The target is an Ig domain-containing protein from Actinomycetes, and the sequence used here may be only part of the full protein. The site combines β-strands, whose backbone groups can offer hydrogen bonds, with neighbouring loops that carry a mix of polar and nonpolar side chains. The structures and outcomes described here come from a computational model and are plausible predictions, unverified by experiment.

Target sequence: MTSQSLLRITTNSPLPNARVGENYTGFIEACCGQGSGPIRWSLVNGTVPDGLRFAGNDLQLAQTTAVLGTPTRVQTTTFTVRARDGAGNTATKTFTLTVDPPSPLVITNGTDQLRDGQVGVAYEASLFPGGGTPPYSWSHVAGTLPPGLSVQASPGRVLGTPTTAGTFTFTVRVNDSGGQSATGQFTIRILP

Starting sequence of the 64-residue minibinder: MKKLLAANEVEVKGKKYLYAIYKEENLEIIIKDEKGKIVYEGKLPYLPKSPDLIKIEVEEILNR

Computed backbone of the complex, before any changes:
Amino acid sequence: MTSQSLLRITTNSPLPNARVGENYTGFIEACCGQGSGPIRWSLVNGTVPDGLRFAGNDLQLAQTTAVLGTPTRVQTTTFTVRARDGAGNTATKTFTLTVDPPSPLVITNGTDQLRDGQVGVAYEASLFPGGGTPPYSWSHVAGTLPPGLSVQASPGRVLGTPTTAGTFTFTVRVNDSGGQSATGQFTIRILP
Amino acid sequence: MKKLLAANEVEVKGKKYLYAIYKEENLEIIIKDEKGKIVYEGKLPYLPKSPDLIKIEVEEILNR
């Protein structure tokens, strides 16, 4: 007569793909453990992709753990997870996780016209990146900023106190950590 | 029983935090510092639609 544990890891392999530079959470769940207390998790073989971490027991949930973080390079890894219930039963499962390349770096402001400013009034407008690999760095590369304003590198902003009324057109560039860059032209109207 | 909806690490002002968002009766968020100490626990009116929006919410909470 043989007693069999019902404990199993219910999440399917492979985990959903991750992407370089994007926050990722891949949940791993178990079912049907015996005994008291939460499922205890360990990584018993292999590695998770660079930039990601196996959460183990850090989430303090009854039946769930995760692989989480922001991956840093294109990679496919294989790793084996063990669940242990309160009665000492164990289950293991091997997962594959693929990290896809970063999406193209773009500027996502959606408009080339930033909000109006006014002479003598402190001004701030945000520059938004999409895609690529953070962190990002912004710079003024062409055209004329309103006098008194500058481009902050990180986080990206156009800020300062303008000293001259007019309509100003300028170009900014964003660089990411992975060697991509993007440019965008913007206009600011400064009222008297 | 709590149902975990989202969890991840974020960096705010050079320090790392772990957030977890749960559903029981309401949406709740717990934020822990890197030593595992709960630095915030509260309710959310809705689950932000992306990890980047969650990070913004966590930053706002921690800067209060």

Each round changed the binder and compared the result with the template, the best design up to that point. The first template was the starting design, for which the model found no reliable position on the target.

Round 1 combined A7L, in the binder's first strand, with S50L, in a loop. Neither old residue had contacts that could be assigned. Predicted binding was essentially unchanged, and the template stayed. The variant also lacked a dependable pose, suggesting that extra hydrophobic surface at these positions was not enough to anchor it.

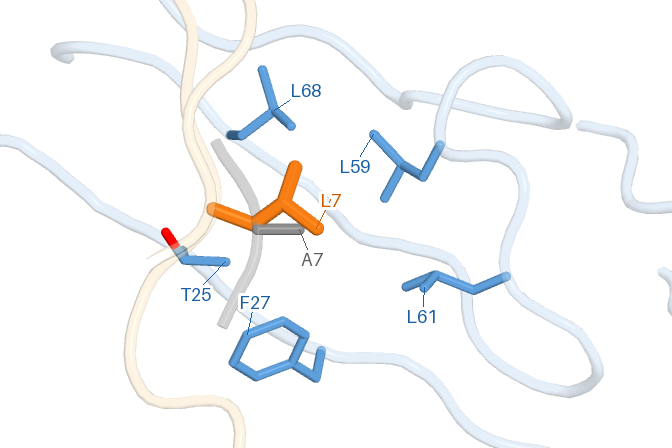
A7L near the target's Thr25, Phe27 and Leu59, with the old side chain gray, the new one orange and target residues blue. Here and below, any dashes link polar atoms that lie close in one sampled model; the text counts only contacts that most of the models share.

Round 2 made A7G and N8I, at adjacent first-strand positions with no established partners. The pair was expected to reduce affinity and was dropped. Placement remained uncertain, so contacts offered no explanation. In general, glycine loosens a strand, and isoleucine lacks the hydrogen-bonding amide of asparagine.

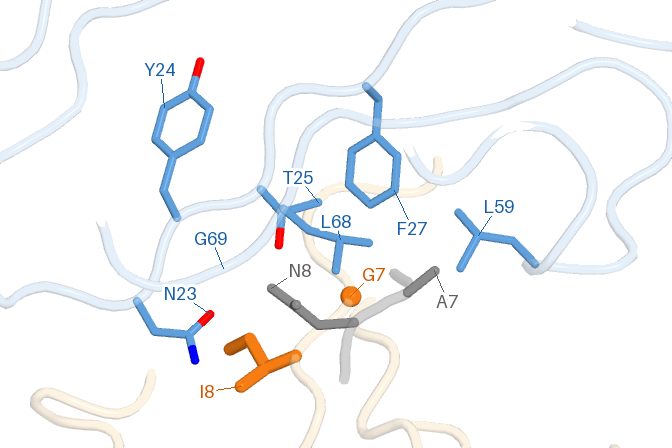
A7G and N8I near the target's Tyr24, Thr25, Leu68 and Gly69.

Round 3 tried A7F alone, again replacing an alanine with no defined contacts. It was predicted to be harmful. The phenylalanine variant had no trustworthy pose either, which left the cause open, and the starting design remained the template.

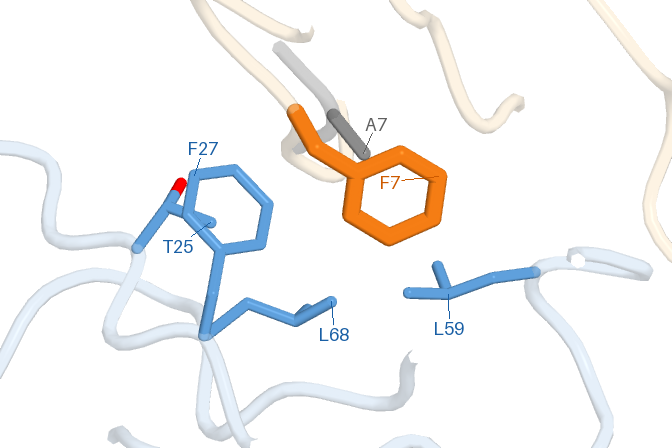
A7F with the target's Thr25, Phe27, Leu59 and Leu68.

Round 4 made E9D, shortening a first-strand glutamate that had no known partner. Predicted binding improved, and the variant became the template. The binder now took up a defined position, with Asp9 forming a salt bridge to the target's Arg53. Both side chains are acidic, so the gain probably came from geometry: aspartate holds its charge closer to the strand and has less flexibility to lose on pairing.

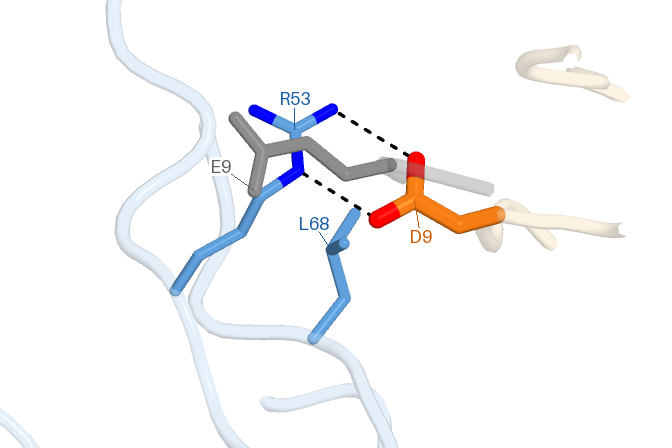
E9D beside the target's Arg53 and Leu68.

Round 5 introduced L18W and K55W. The binder's Leu18, in its second strand, had rested against the target's Asp58 and Leu59, while Lys55, in the helix, lay against the target's Phe128. Together the changes were expected to lower affinity, and they were discarded. The model could no longer place the binder reliably. Either large indole ring may have crowded the interface, but their effects could not be separated.

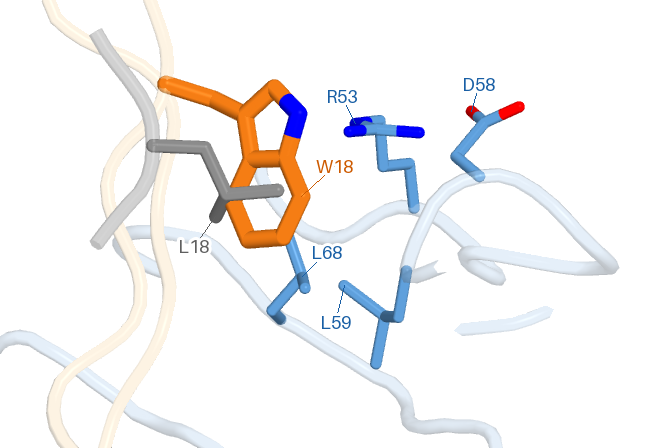
L18W near the target's Arg53, Asp58, Leu59 and Leu68.

Round 6 made A7Y. In the template, the backbone of the binder's Ala7 was hydrogen bonded to the target's Thr25. Predicted binding fell sharply, so alanine stayed. No convincing pose survived. Since phenylalanine had also been unfavorable here, an aromatic ring may be too bulky to let the strand approach closely.

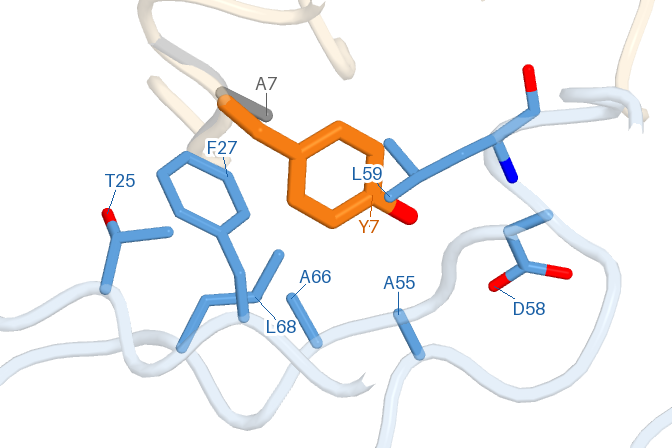
A7Y, with the variant laid onto the earlier design's pose, near the target's Thr25, Phe27, Leu59 and Leu68.

Round 7 paired S50Y with I56L. The binder's loop residue Ser50 had no consistent partner, and its helix residue Ile56 touched the target's Phe128. The pair was expected to enhance affinity greatly, and both changes entered the template.

The binder shifted on the target. Tyr50 lay against the target's Glu22, Gly130 and Gly131 and bonded through its backbone to Asn23, while Leu56 kept the Phe128 contact. The binder's Asn8 also settled against the target's Leu68 and Gly69, and its Pro48 gained a backbone bond to Asn23, although contacts such as that between the binder's Leu4 and the target's Leu61 disappeared. Glycines leave an open surface that suits a flat ring, which makes tyrosine an attractive explanation, but neither change was tested alone.

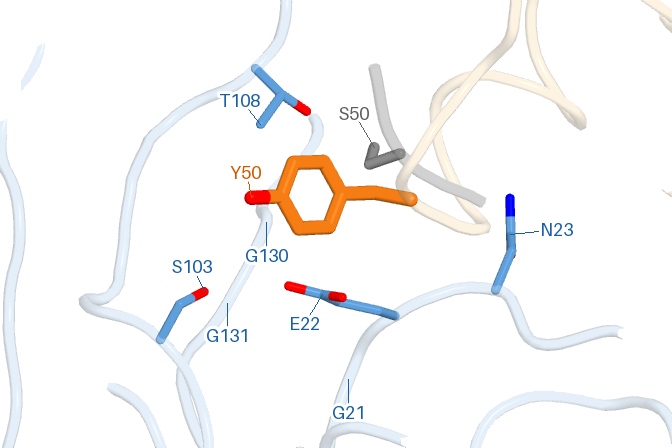
S50Y, with the old binder laid onto the new pose, among the target's Glu22, Asn23, Gly130 and Gly131.

Round 8 made D52I, near the start of the binder's helix, where aspartate had leaned on the target's Pro129. The change was predicted to be harmful and was not kept. Isoleucine only grazed Pro129, so it apparently brought a hydrophobic group without finding a surface to bury it against.

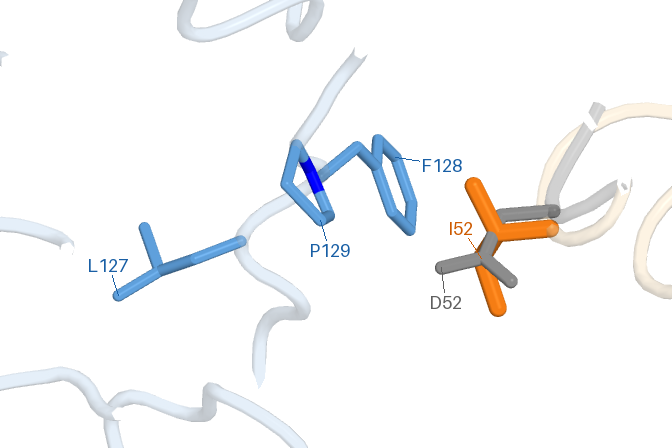
D52I near the target's Leu127, Phe128 and Pro129.

Round 9 combined N8Y and K49T. The binder's Asn8 had hydrogen bonded to the backbone of the target's Tyr24 and Gly69 and nestled against Leu68 and Gly69. Its loop residue Lys49 had lain along the target's Glu22, forming a salt bridge, and shared a backbone-to-backbone bond with Asn23. Predicted binding was severely reduced, and the template stood. The variant had no reliable pose, plausibly because both an amide and a positive charge had been removed, though either could have mattered more.

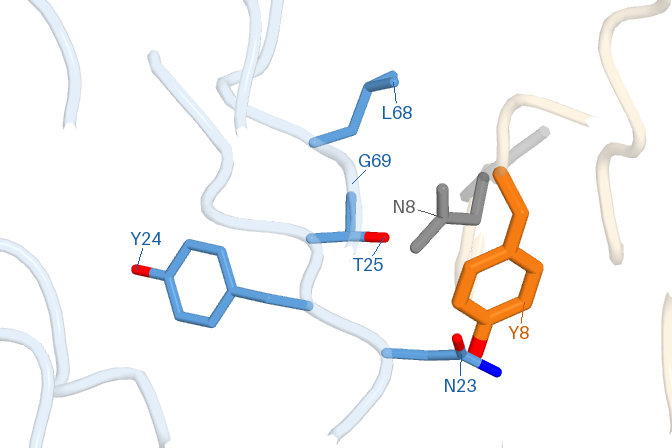
N8Y with the target's Asn23, Tyr24, Leu68 and Gly69.

Round 10 tested L4V in the binder's first strand, where leucine was in contact with the target's Phe27. This was expected to reduce affinity substantially, and leucine was retained. Valine still touched Phe27 and also met Leu61, but the binder's Asn8, Pro48 and Lys49 lost contacts with the target's Leu68, Asn23 and Glu22, respectively. A shorter side chain may have made the binder sit differently, at a cost elsewhere.

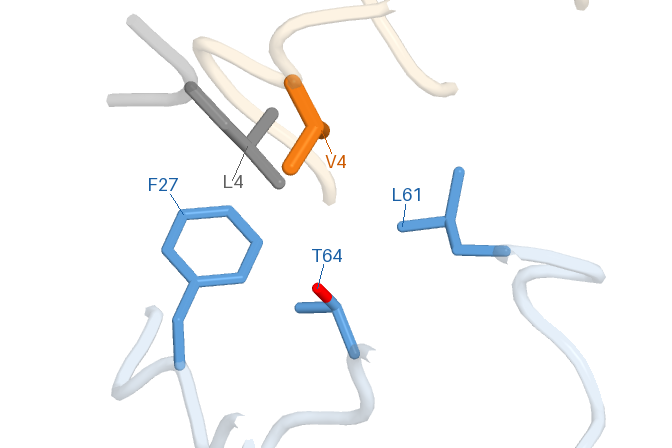
L4V beside the target's Phe27, Leu61 and Thr64.

Round 11 made A6L, enlarging a first-strand alanine that only brushed the target's Thr25 and Phe27. The model predicted it to be very harmful, so it was left behind. Leucine made only glancing contact with those residues and Asn23. The binder's Tyr19 and Pro51 picked up contacts with the target's Asn23, while Pro48 and Tyr50 lost their backbone bonds to it. The added bulk seems to have disturbed the fit without supplying useful packing.

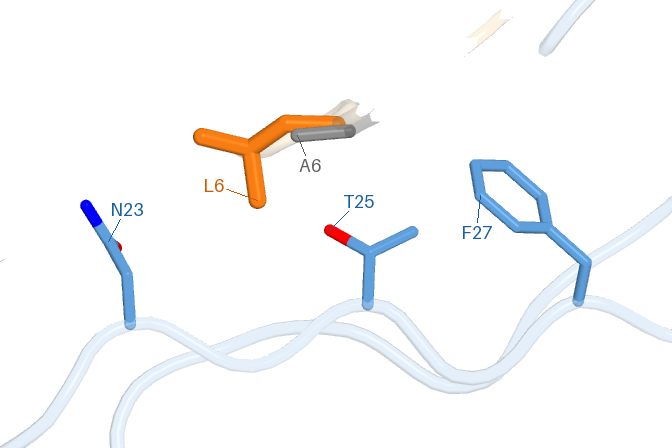
A6L near the target's Asn23, Thr25 and Phe27.

Round 12 replaced the binder's leucine against the target's Phe27 with a small polar residue, L4S. Predicted binding dropped steeply, and the template was kept. Serine still touched Phe27, and the binder's Tyr19 and Pro51 again met the target's Asn23. However, Pro48 and Lys49 lost their backbone bonds to Asn23, and Lys49 no longer packed against Glu22. As with valine, the result suggested that leucine's reach helped position the whole binder.

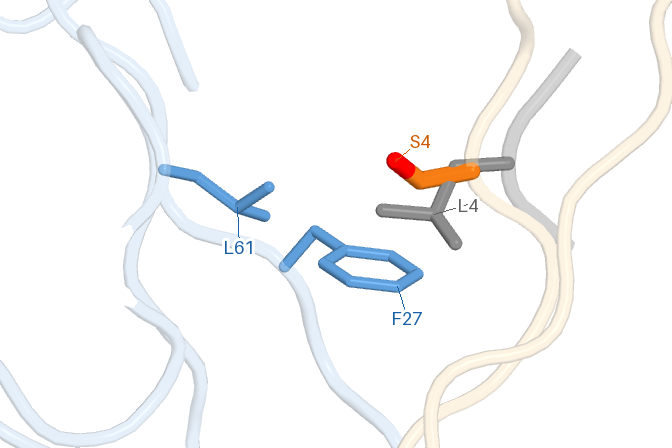
L4S with the target's Phe27 and Leu61.

Round 13 tried D52P at the helix aspartate that touched the target's Pro129. It was expected to reduce affinity and was set aside. Proline preserved that contact, and the binder's Lys49 and Pro51 gained contacts with the target's Asn23, so the contacts did not explain the decline. Both proline and isoleucine remove a charged group, which may have been useful here.

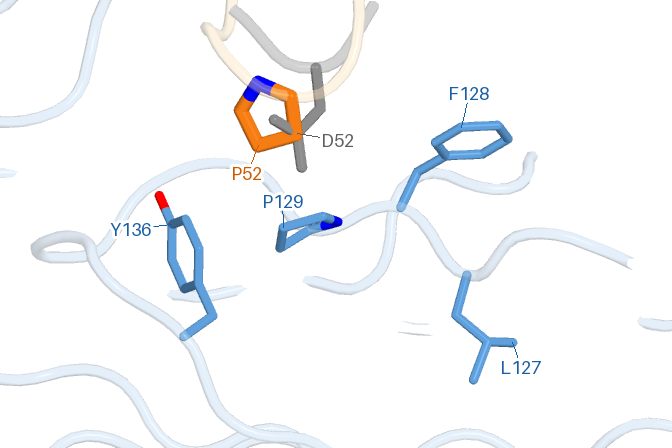
D52P near the target's Phe128, Pro129 and Tyr136.

Round 14 made N8T, replacing the binder asparagine that bonded to the backbone of the target's Tyr24 and Gly69 and packed against Leu68 and Gly69. A large loss of affinity was predicted, and asparagine stayed. Threonine merely skimmed the target's Asn23, Leu68, Gly69 and Thr70. The binder's Asp9 and Lys49 gained contacts, but Leu18 left the target's Asp58 and Tyr50 lost its bond to Asn23. Polarity alone was apparently insufficient: asparagine's amide reaches farther and carries separate donor and acceptor groups, a capability that isoleucine and tyrosine also lack.

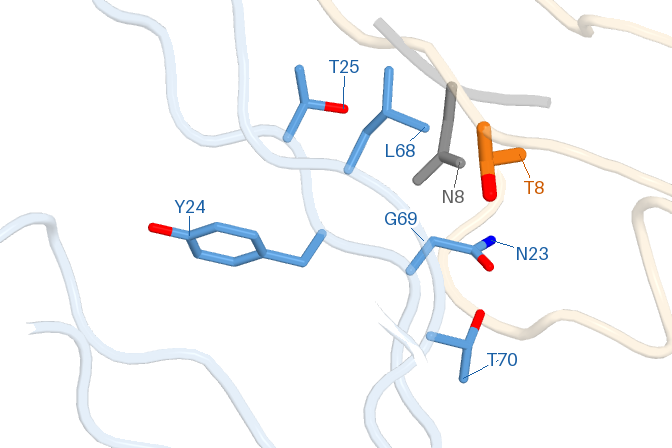
N8T among the target's Tyr24, Leu68, Gly69 and Thr70.

Round 15 made P51Y at the start of the binder's helix, where proline had rested on the target's Thr70. The change was predicted to be helpful, and it joined the template. Tyr51 formed a backbone hydrogen bond to the target's Asn23. Proline has no backbone NH to donate, so the benefit may have come from restoring that group more than from adding a ring.

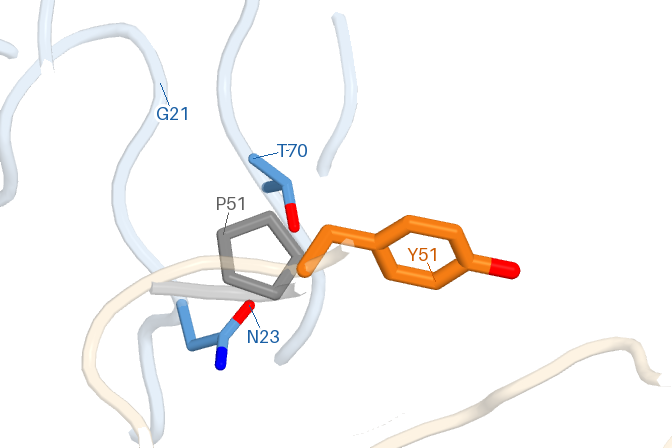
P51Y near the target's Gly21, Asn23 and Thr70.

Round 16 combined D9S and D52L. The binder's Asp9 had held the salt bridge to the target's Arg53, while Asp52 by now only lightly touched the target's Phe128, Pro129 and Tyr136. Predicted binding was much reduced, and both aspartates were retained. Ser9 scarcely reached Arg53, whereas Leu52 packed against Pro129. Despite new packing elsewhere, the binder's Asn8 lost its bonds to the target's Tyr24 and Gly69. Losing the salt bridge may have unseated this neighbour, but position 52 had been sensitive to change too and may have contributed.

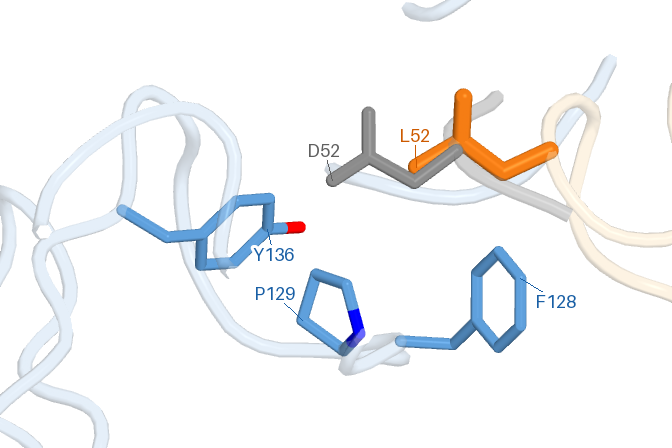
D52L beside the target's Phe128, Pro129 and Tyr136.

Round 17 paired L4F with A7S. The binder's Leu4 had packed against the target's Phe27, and its Ala7 had touched the target's Leu59 while bonding through its backbone to Thr25. The combination was expected to weaken binding markedly and was not adopted. The model lost any dependable placement. A bulky ring at position 4 or a hydroxyl beside the nonpolar Leu59 could each have been responsible.

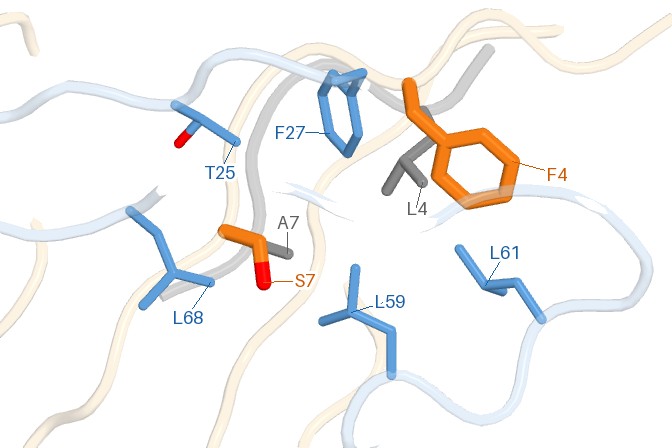
L4F and A7S near the target's Thr25, Phe27, Leu59 and Leu61.

The best design overall came from round 15 and carried E9D, S50Y, P51Y and I56L. Its predicted binding was far better than that of the starting design, and its interface was modelled with confidence.

Final sequence: MKKLLAANDVEVKGKKYLYAIYKEENLEIIIKDEKGKIVYEGKLPYLPKYYDLIKLEVEEILNR

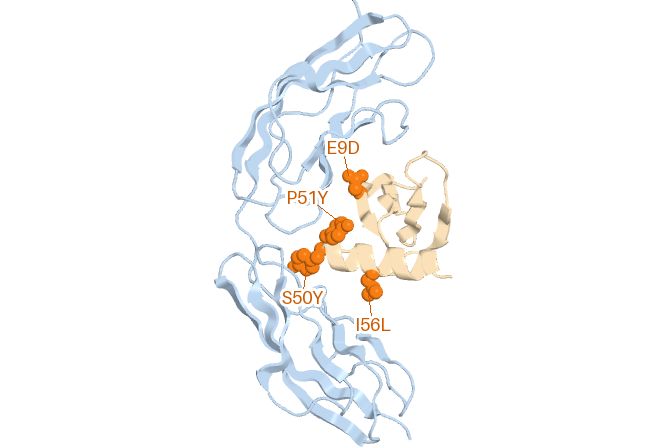
The whole final complex, with the target pale blue, the binder pale orange and side chains that differ from the start shown as orange spheres.

For this target, the predictions favor a closely fitted first strand in the binder: leucine at position 4 against the target's Phe27, small alanines at 6 and 7, asparagine at 8 to bond with the backbone of the target's Tyr24 and Gly69, and aspartate at 9 to pair with its Arg53. Nearby, the binder's Leu18 covered the target's Leu59, and its Lys32 bonded to the target's Gln60.

They also favor a binder segment at positions 48 to 51 that presents its backbone to the target's Asn23, with tyrosine preferred over proline at 51. The binder's Lys49 paired with the target's Glu22, its Tyr50 lay against Glu22, Thr108 and Gly130, and its Leu53 and Leu56 covered the target's Phe128, although these side chains were not tested individually.

The predictions argue against shrinking the binder's Leu4, enlarging Ala6, placing an aromatic ring at 7, giving up the amide at 8, or replacing Asp52 with a nonpolar residue. Added hydrophobic bulk was seldom rewarded, and the favored designs kept the backbone hydrogen bonds and charge pairs in place.